A binder to this site on a cation-transporting ATPase from Lachnospiraceae faces a mixed surface: a loop rich in methionine, cysteine and glycine, with few side chains suited to strong hydrogen bonds, bordered by charged residues. The binder here is an antibody Fv.

Target: MYEYQVGIEGMMCGMCETHIADTIRKAVPDAKKVKASRRKNLATFRTEQKMDEAALRQSIANIGYTMTNVVEKQV

Starting design: VH: QVQLQQSGAELVKPGASVKISCKASGVTFTNARNNWVKQRPGKGLEWIGQIVPDNGYINYNGKFKGKATLTADKSSSTAYMQLSSLSSEDSAVYFCARMVLLPGGRLRVYWGQGTSVTVSS VL: DIQMTQTTSSLSASLGDRVTISCRASQDIDDDLNWYQQKPDGTVKLLIYYASNLASGVPSRFSGSGSGTDYSLTISNLEQEDIATYFCQQFYMQPYTFGGGTKLEIK

Co-folded model of the target and the binder:
Amino acid sequence: MYEYQVGIEGMMCGMCETHIADTIRKAVPDAKKVKASRRKNLATFRTEQKMDEAALRQSIANIGYTMTNVVEKQV
Amino acid sequence: QVQLQQSGAELVKPGASVKISCKASGVTFTNARNNWVKQRPGKGLEWIGQIVPDNGYINYNGKFKGKATLTADKSSSTAYMQLSSLSSEDSAVYFCARMVLLPGGRLRVYWGQGTSVTVSS
Amino acid sequence: DIQMTQTTSSLSASLGDRVTISCRASQDIDDDLNWYQQKPDGTVKLLIYYASNLASGVPSRFSGSGSGTDYSLTISNLEQEDIATYFCQQFYMQPYTFGGGTKLEIK
């Protein structure tokens, strides 16, 4: 089980959090407990397998945001 | 001082196209969202669409799909809007507005001076 | 789409007055609301962002308030330079939408 904390820049609006969370669920099919916070510039989720960081970064860029740092913890 | 400079007024015939530019001075904008807004007398303000030059994201108001085409040159910090198949209903002032989110939740919105488009038969 | 309503389309007041301009959203917009001033020459600038934050360089006699669906712009100590049209705008979701504007005149 992996826990991810992913930095996200550009979340101006309330619907931005929903768009980020939905994009994570689509790009990371085993993602659970997906949360996005514009106040923290952060998204968090858990997976059973290591995620494809490059694929997620591209998916986030495609909806108009910037993925920054990634923290991966095995839990 | 950040300023948005739009291209000059256009007088055009029905059926033609026009391309409006919006250049930012001080090219230090990151995470900028470039919006276009239409203003006709008595009709208020209408959001046309948005382009994010950094990653190429574009979204249109459905009312303007097929009418407006947004492009950008991120190296020159210039956004463009092309309006096609012009009719009298397209006569308006068109603004660019650049939204920038800064650290600490500070939002900046910079407006261009507006570009008048007059469609005359 | 989210509809933004400014019920007062024009407003006449005297120098030194305090005026309040209302803006209502058709749904909760979570304070994702800006106020803009358009001067008679057509120039537009940001006054208030996120419902209540004063934009840089804007006089402190301008203030914003409200939450949810109901928002207000207040101008204290009205000055001649405040002759303008005032627009609210939501950016909670696209398409972004504007109120119809409130034209302020000094009598």

All structures are models, and their effects on binding are predicted rather than measured. Numbering is sequential along each chain. Antibody residues carry VH or VL, and all others belong to the target. Each design is compared with the parent, the best design so far.

## Design 1

VH R33S and L101F replace two residues that pack on Met12; VH Arg33 also hydrogen-bonds to the Gly64 backbone. The calculation strongly disfavors the pair, and no reliable binding mode emerges. Serine probably cannot span arginine's reach, while phenylalanine may crowd Met12.

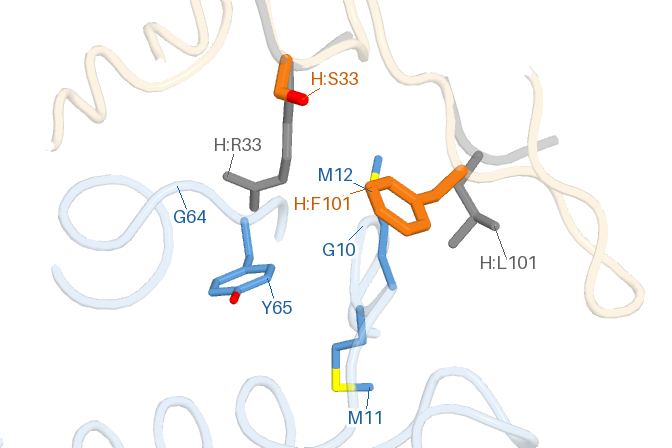
VH R33S and L101F overlaid on the parent's pose near Met12 and Gly64, with old side chains gray, new ones orange and target residues blue. Only one of the repeated predictions is pictured each time, with dashes for its possible hydrogen bonds; the discussion ignores those that don't recur across predictions.

## Design 2

VH Y57H, VL F91M and VL Y92T change aromatics lying against Ile63 and Gly64, Met12, and Gly14 and Met15, respectively. The design underperforms badly in silico. Its placement is uncertain, perhaps because broad packing surfaces shrink on both chains at once.

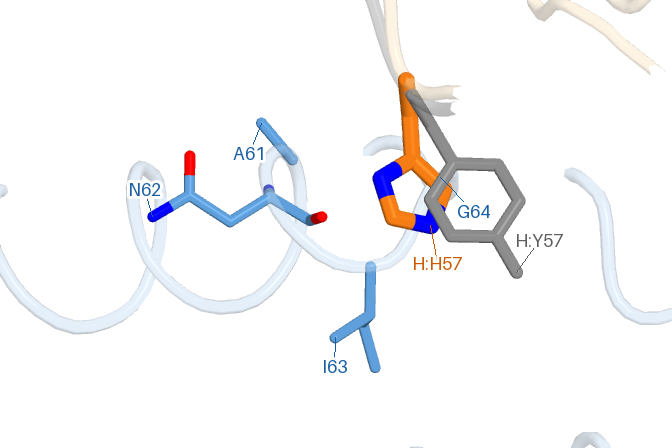
VH Y57H overlaid on the parent's pose beside Ile63 and Gly64.

## Design 3

VH V100N alters a valine that grazes Met12, and VL F91P removes a ring packed against it. The combination is computed to be highly unfavorable, with no dependable pose. Proline may distort CDR-L3, or asparagine may suit the nonpolar surroundings poorly.

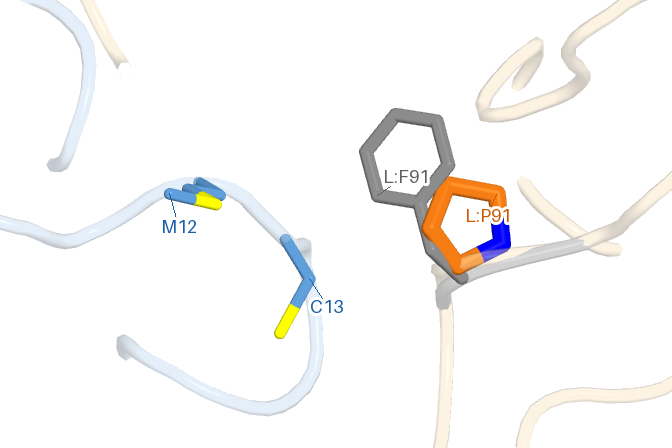
VL F91P overlaid on the parent's pose near Met12 and Cys13.

## Design 4

VH N55R replaces a contact with Ala61 and Gly64, while VL Y50I replaces a tyrosine that packs on Met12 and hydrogen-bonds to its backbone. Together they are heavily disfavored by the calculation. The complex is too uncertain to read, but isoleucine lacks the hydroxyl and arginine may be too long.

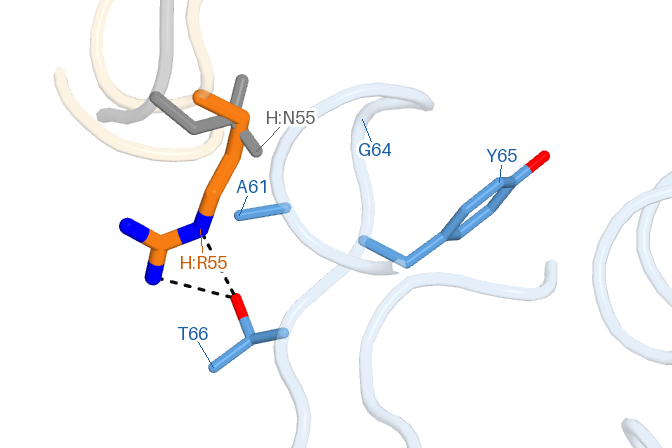
VH N55R with Ala61, Gly64 and Tyr65.

## Design 5

VH L101V shortens a side chain on Met12, and VL Y92F removes the hydroxyl from a ring on Gly14 and Met15. This design underperforms in silico. Both new residues keep those partners, although VH Leu107 leaves Met12 and VL Tyr96 joins it. Subtly poorer packing is a possible cause.

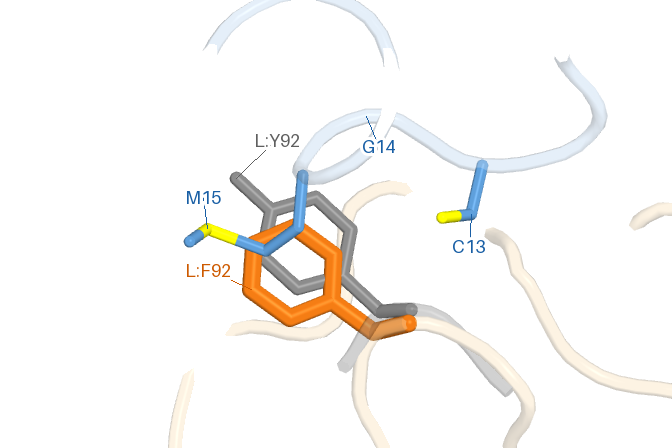
VL Y92F beside Gly14 and Met15.

## Design 6

VH R33E and L101R change residues on Met12, the former also bonded to the Gly64 backbone; VH Y57L changes the ring on Ile63 and Gly64. The result is computed to be very unfavorable, and no credible arrangement is found. Glutamate cannot donate arginine's hydrogen bond, and new charges around methionine are probably costly.

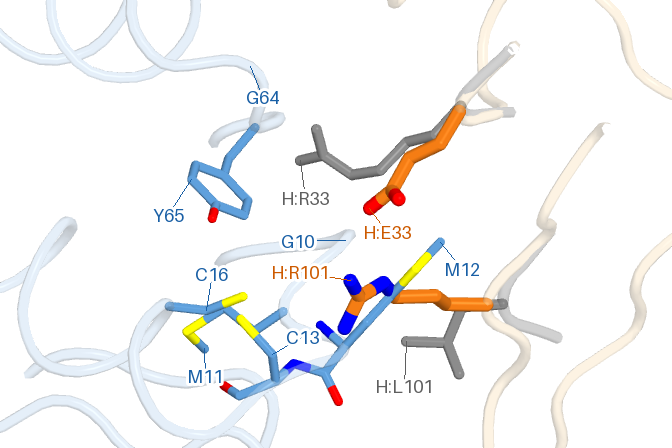
VH R33E and L101R overlaid on the parent's pose near Met12 and Gly64.

## Design 7

VH T30R changes a residue without a steady contact, and VH N31S one that hydrogen-bonds to Thr66. The calculation favors this design, which becomes the parent. VH Arg30 forms a salt bridge with Glu9 and packs on Thr66, whereas VH Ser31 only brushes Gly10 and Met12. The new charge pair plausibly outweighs the lost bond, though neither replacement is tested alone.

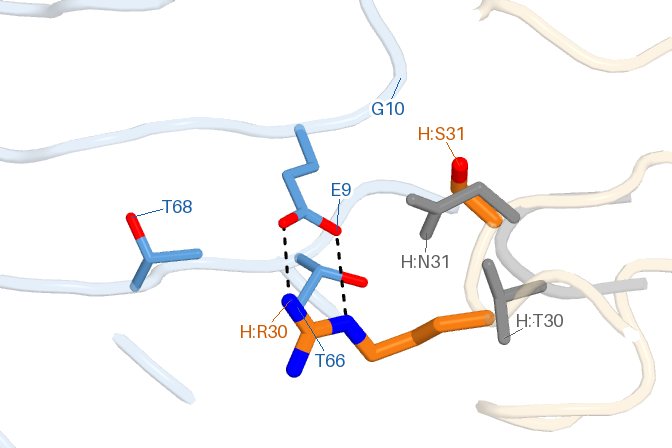
VH T30R and N31S near Glu9 and Thr66.

## Design 8

VH N34D alters a residue with no persistent target contact, and VL M93S one that packs on Met15. The pair is computed to be unfavorable. VH Asp34 stays out of contact and VL Ser93 scarcely reaches Met15. VH Asn55 loses its Gly64 packing and its bond to the Tyr65 backbone, and VL Asp32 leaves Cys13. The new charge may shift neighboring loops.

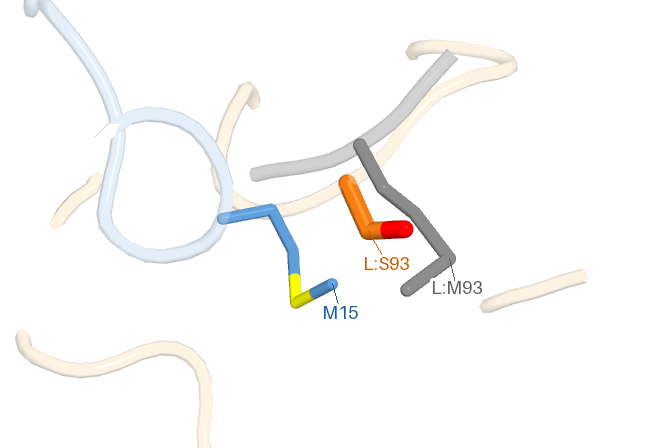
VL M93S beside Met15.

## Design 9

VH R33L replaces the arginine spanning Met12 and the Gly64 backbone, and VH V100L enlarges a marginal Met12 contact. In silico, the design underperforms severely and finds no trustworthy pose. Leucine can pack but offers no side-chain hydrogen bond, suggesting that hydrophobicity alone is insufficient at VH 33.

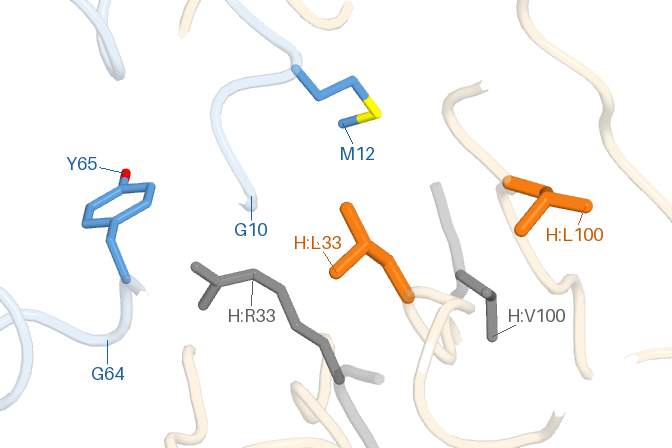
VH R33L and V100L near Met12 and Gly64.

## Design 10

VH G105F and VL S52D change residues lacking steady contacts, while VL M93S again replaces the methionine on Met15. This combination outperforms the parent in silico and succeeds it. VH Phe105 packs on Arg38 and Arg39, VL Asp52 makes no lasting contact, and VL Ser93 grazes Met15. Aromatic rings pair well with arginine, making phenylalanine the likeliest contributor. VL M93S is evidently tolerable in this company.

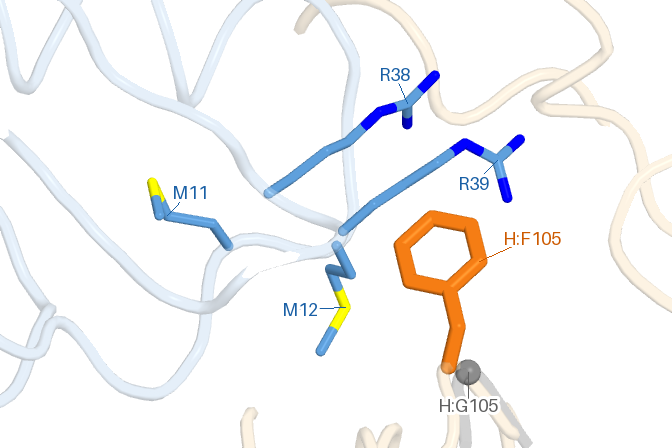
VH G105F with Arg38 and Arg39.

## Design 11

VH N55L replaces an asparagine that packs on Ala61 and Gly64 and now bonds to the Ala61 and Tyr65 backbones. VL Y92R replaces the tyrosine on Gly14 and Met15, whose main chain bonds to Met15. The calculation disfavors them by a wide margin, leaving the pose unresolved. Losing both an amide and a flat packing surface may explain this.

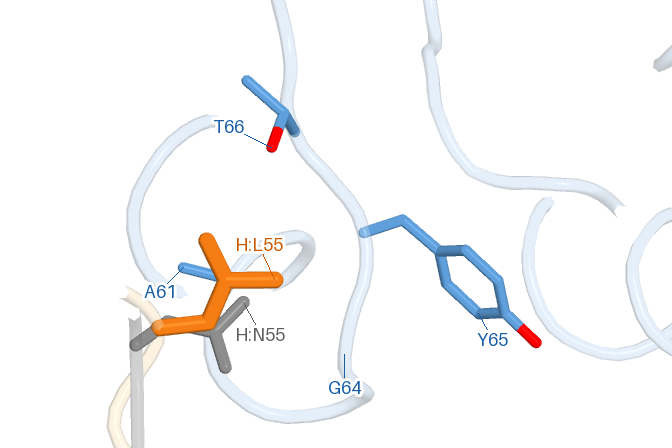
VH N55L near Ala61, Gly64 and Tyr65.

## Design 12

VH R30K changes the arginine on Glu9 and Thr66, and VH S31Y a serine that now packs on and hydrogen-bonds to Glu9. The design is computed to be unfavorable. VH Lys30 holds no steady contact, VH Tyr31 packs on Glu9 and Thr66, and VH Arg33 gains Tyr65. Packing apparently fails to repay the lost polar bonds; lysine may fit less well, or tyrosine may displace it.

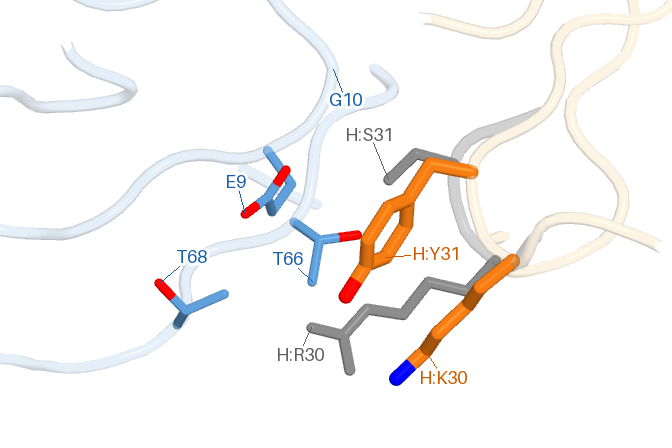
VH R30K and S31Y near Glu9 and Thr66.

## Design 13

VL F91T replaces a ring now resting on Cys13, and VL Q94S a residue without a stable contact. Favored by the calculation, this design becomes the parent. VL Thr91 and VL Tyr92 gain main-chain hydrogen bonds with Gly14, and VL Tyr96 packs on Cys13; VL Ser94 stays unengaged. The smaller threonine may let the backbones approach. That appears to offset losing the VL Asp30 salt bridge to Arg38, VL Asp32 packing on Cys13 and VH Asn55 packing on Gly64.

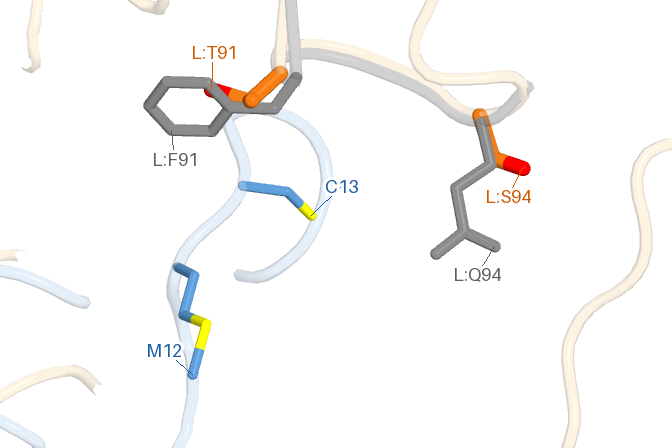
VL F91T and Q94S with Met12 and Cys13.

## Design 14

VH S31N, VH F105N and VL Y96Q replace contacts with Glu9, Arg38 and Arg39, and Cys13, respectively. The design greatly underperforms in silico. VH Asn31 engages Gly10 and Thr66, VH Asn105 bonds to the Arg38 backbone, and VL Gln96 packs on Met15. VH Arg33 moves from Met12 and Gly64 to Ile63 and Tyr65, and VH Arg30 leaves Thr66. The new hydrogen bonds seemingly cannot compensate for lost aromatic packing and a displaced arginine.

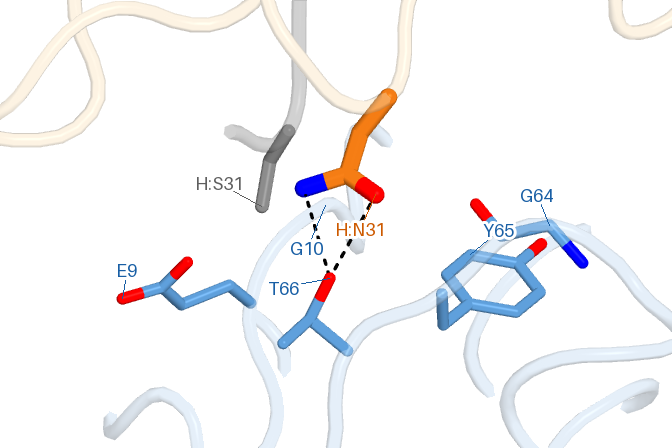
VH S31N near Glu9, Gly10 and Thr66.

## Design 15

VH R30T, S31N and F105G restore starting residues at positions touching Glu9, Thr66, Arg38 and Arg39. The reversal is strongly disfavored by the calculation, and no convincing complex forms. Since the starting design docks with these residues, the altered VL may depend more on these outer contacts.

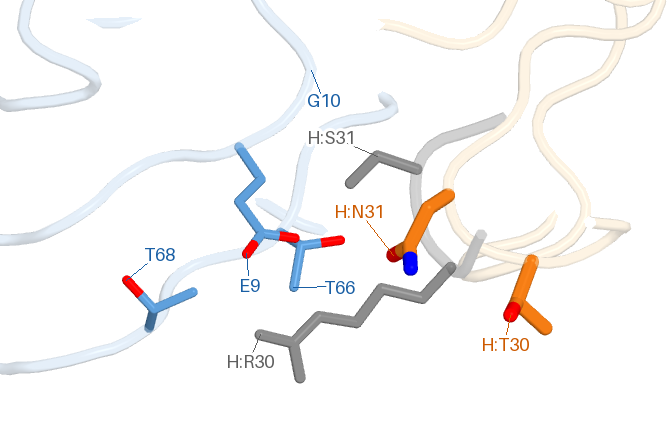
VH R30T and S31N overlaid on the parent's pose near Glu9 and Thr66.

## What the predictions favor

Design 13 is the best overall, predicted to bind far better than the start through a confidently modelled interface. It carries VH T30R, N31S and G105F with VL S52D, F91T, M93S and Q94S.

Final design: VH: QVQLQQSGAELVKPGASVKISCKASGVTFRSARNNWVKQRPGKGLEWIGQIVPDNGYINYNGKFKGKATLTADKSSSTAYMQLSSLSSEDSAVYFCARMVLLPGFRLRVYWGQGTSVTVSS VL: DIQMTQTTSSLSASLGDRVTISCRASQDIDDDLNWYQQKPDGTVKLLIYYADNLASGVPSRFSGSGSGTDYSLTISNLEQEDIATYFCQQTYSSPYTFGGGTKLEIK

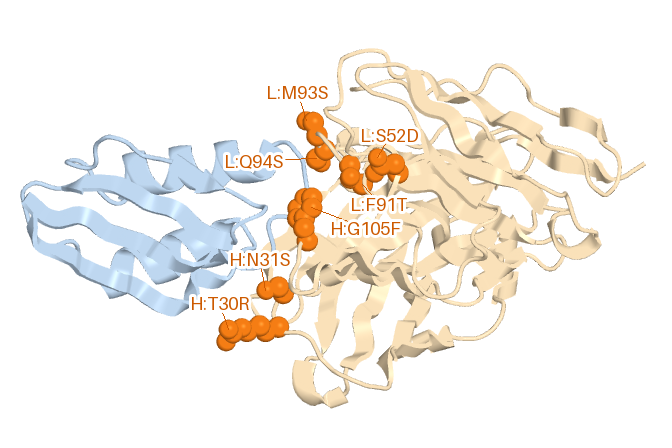
The final complex, with target pale blue, binder pale orange and side chains differing from the start as orange spheres.

The predictions favor enclosing Met12 with VH Met99, Leu101, Leu107 and Arg33, while satisfying exposed target backbone through VH Arg33, VH Asn55, VL Tyr50 and the main chain of VL 91 and 92. Threonine suits VL 91, with tyrosines at VL 92, VL 96 and VH 57 providing packing. At the edges, they favor arginine and serine at VH 30 and 31 for Glu9, an aromatic ring at VH 105 for Arg38 and Arg39, and aspartate at VL 32 for Arg38.

The calculations argue against removing the hydrogen-bonding groups at VH 33, VH 55 and VL 50, adding charges around Met12, putting proline at VL 91, or trading the rings at VH 105 and VL 96 for amides. Because every design combines replacements, each single-position preference remains an inference.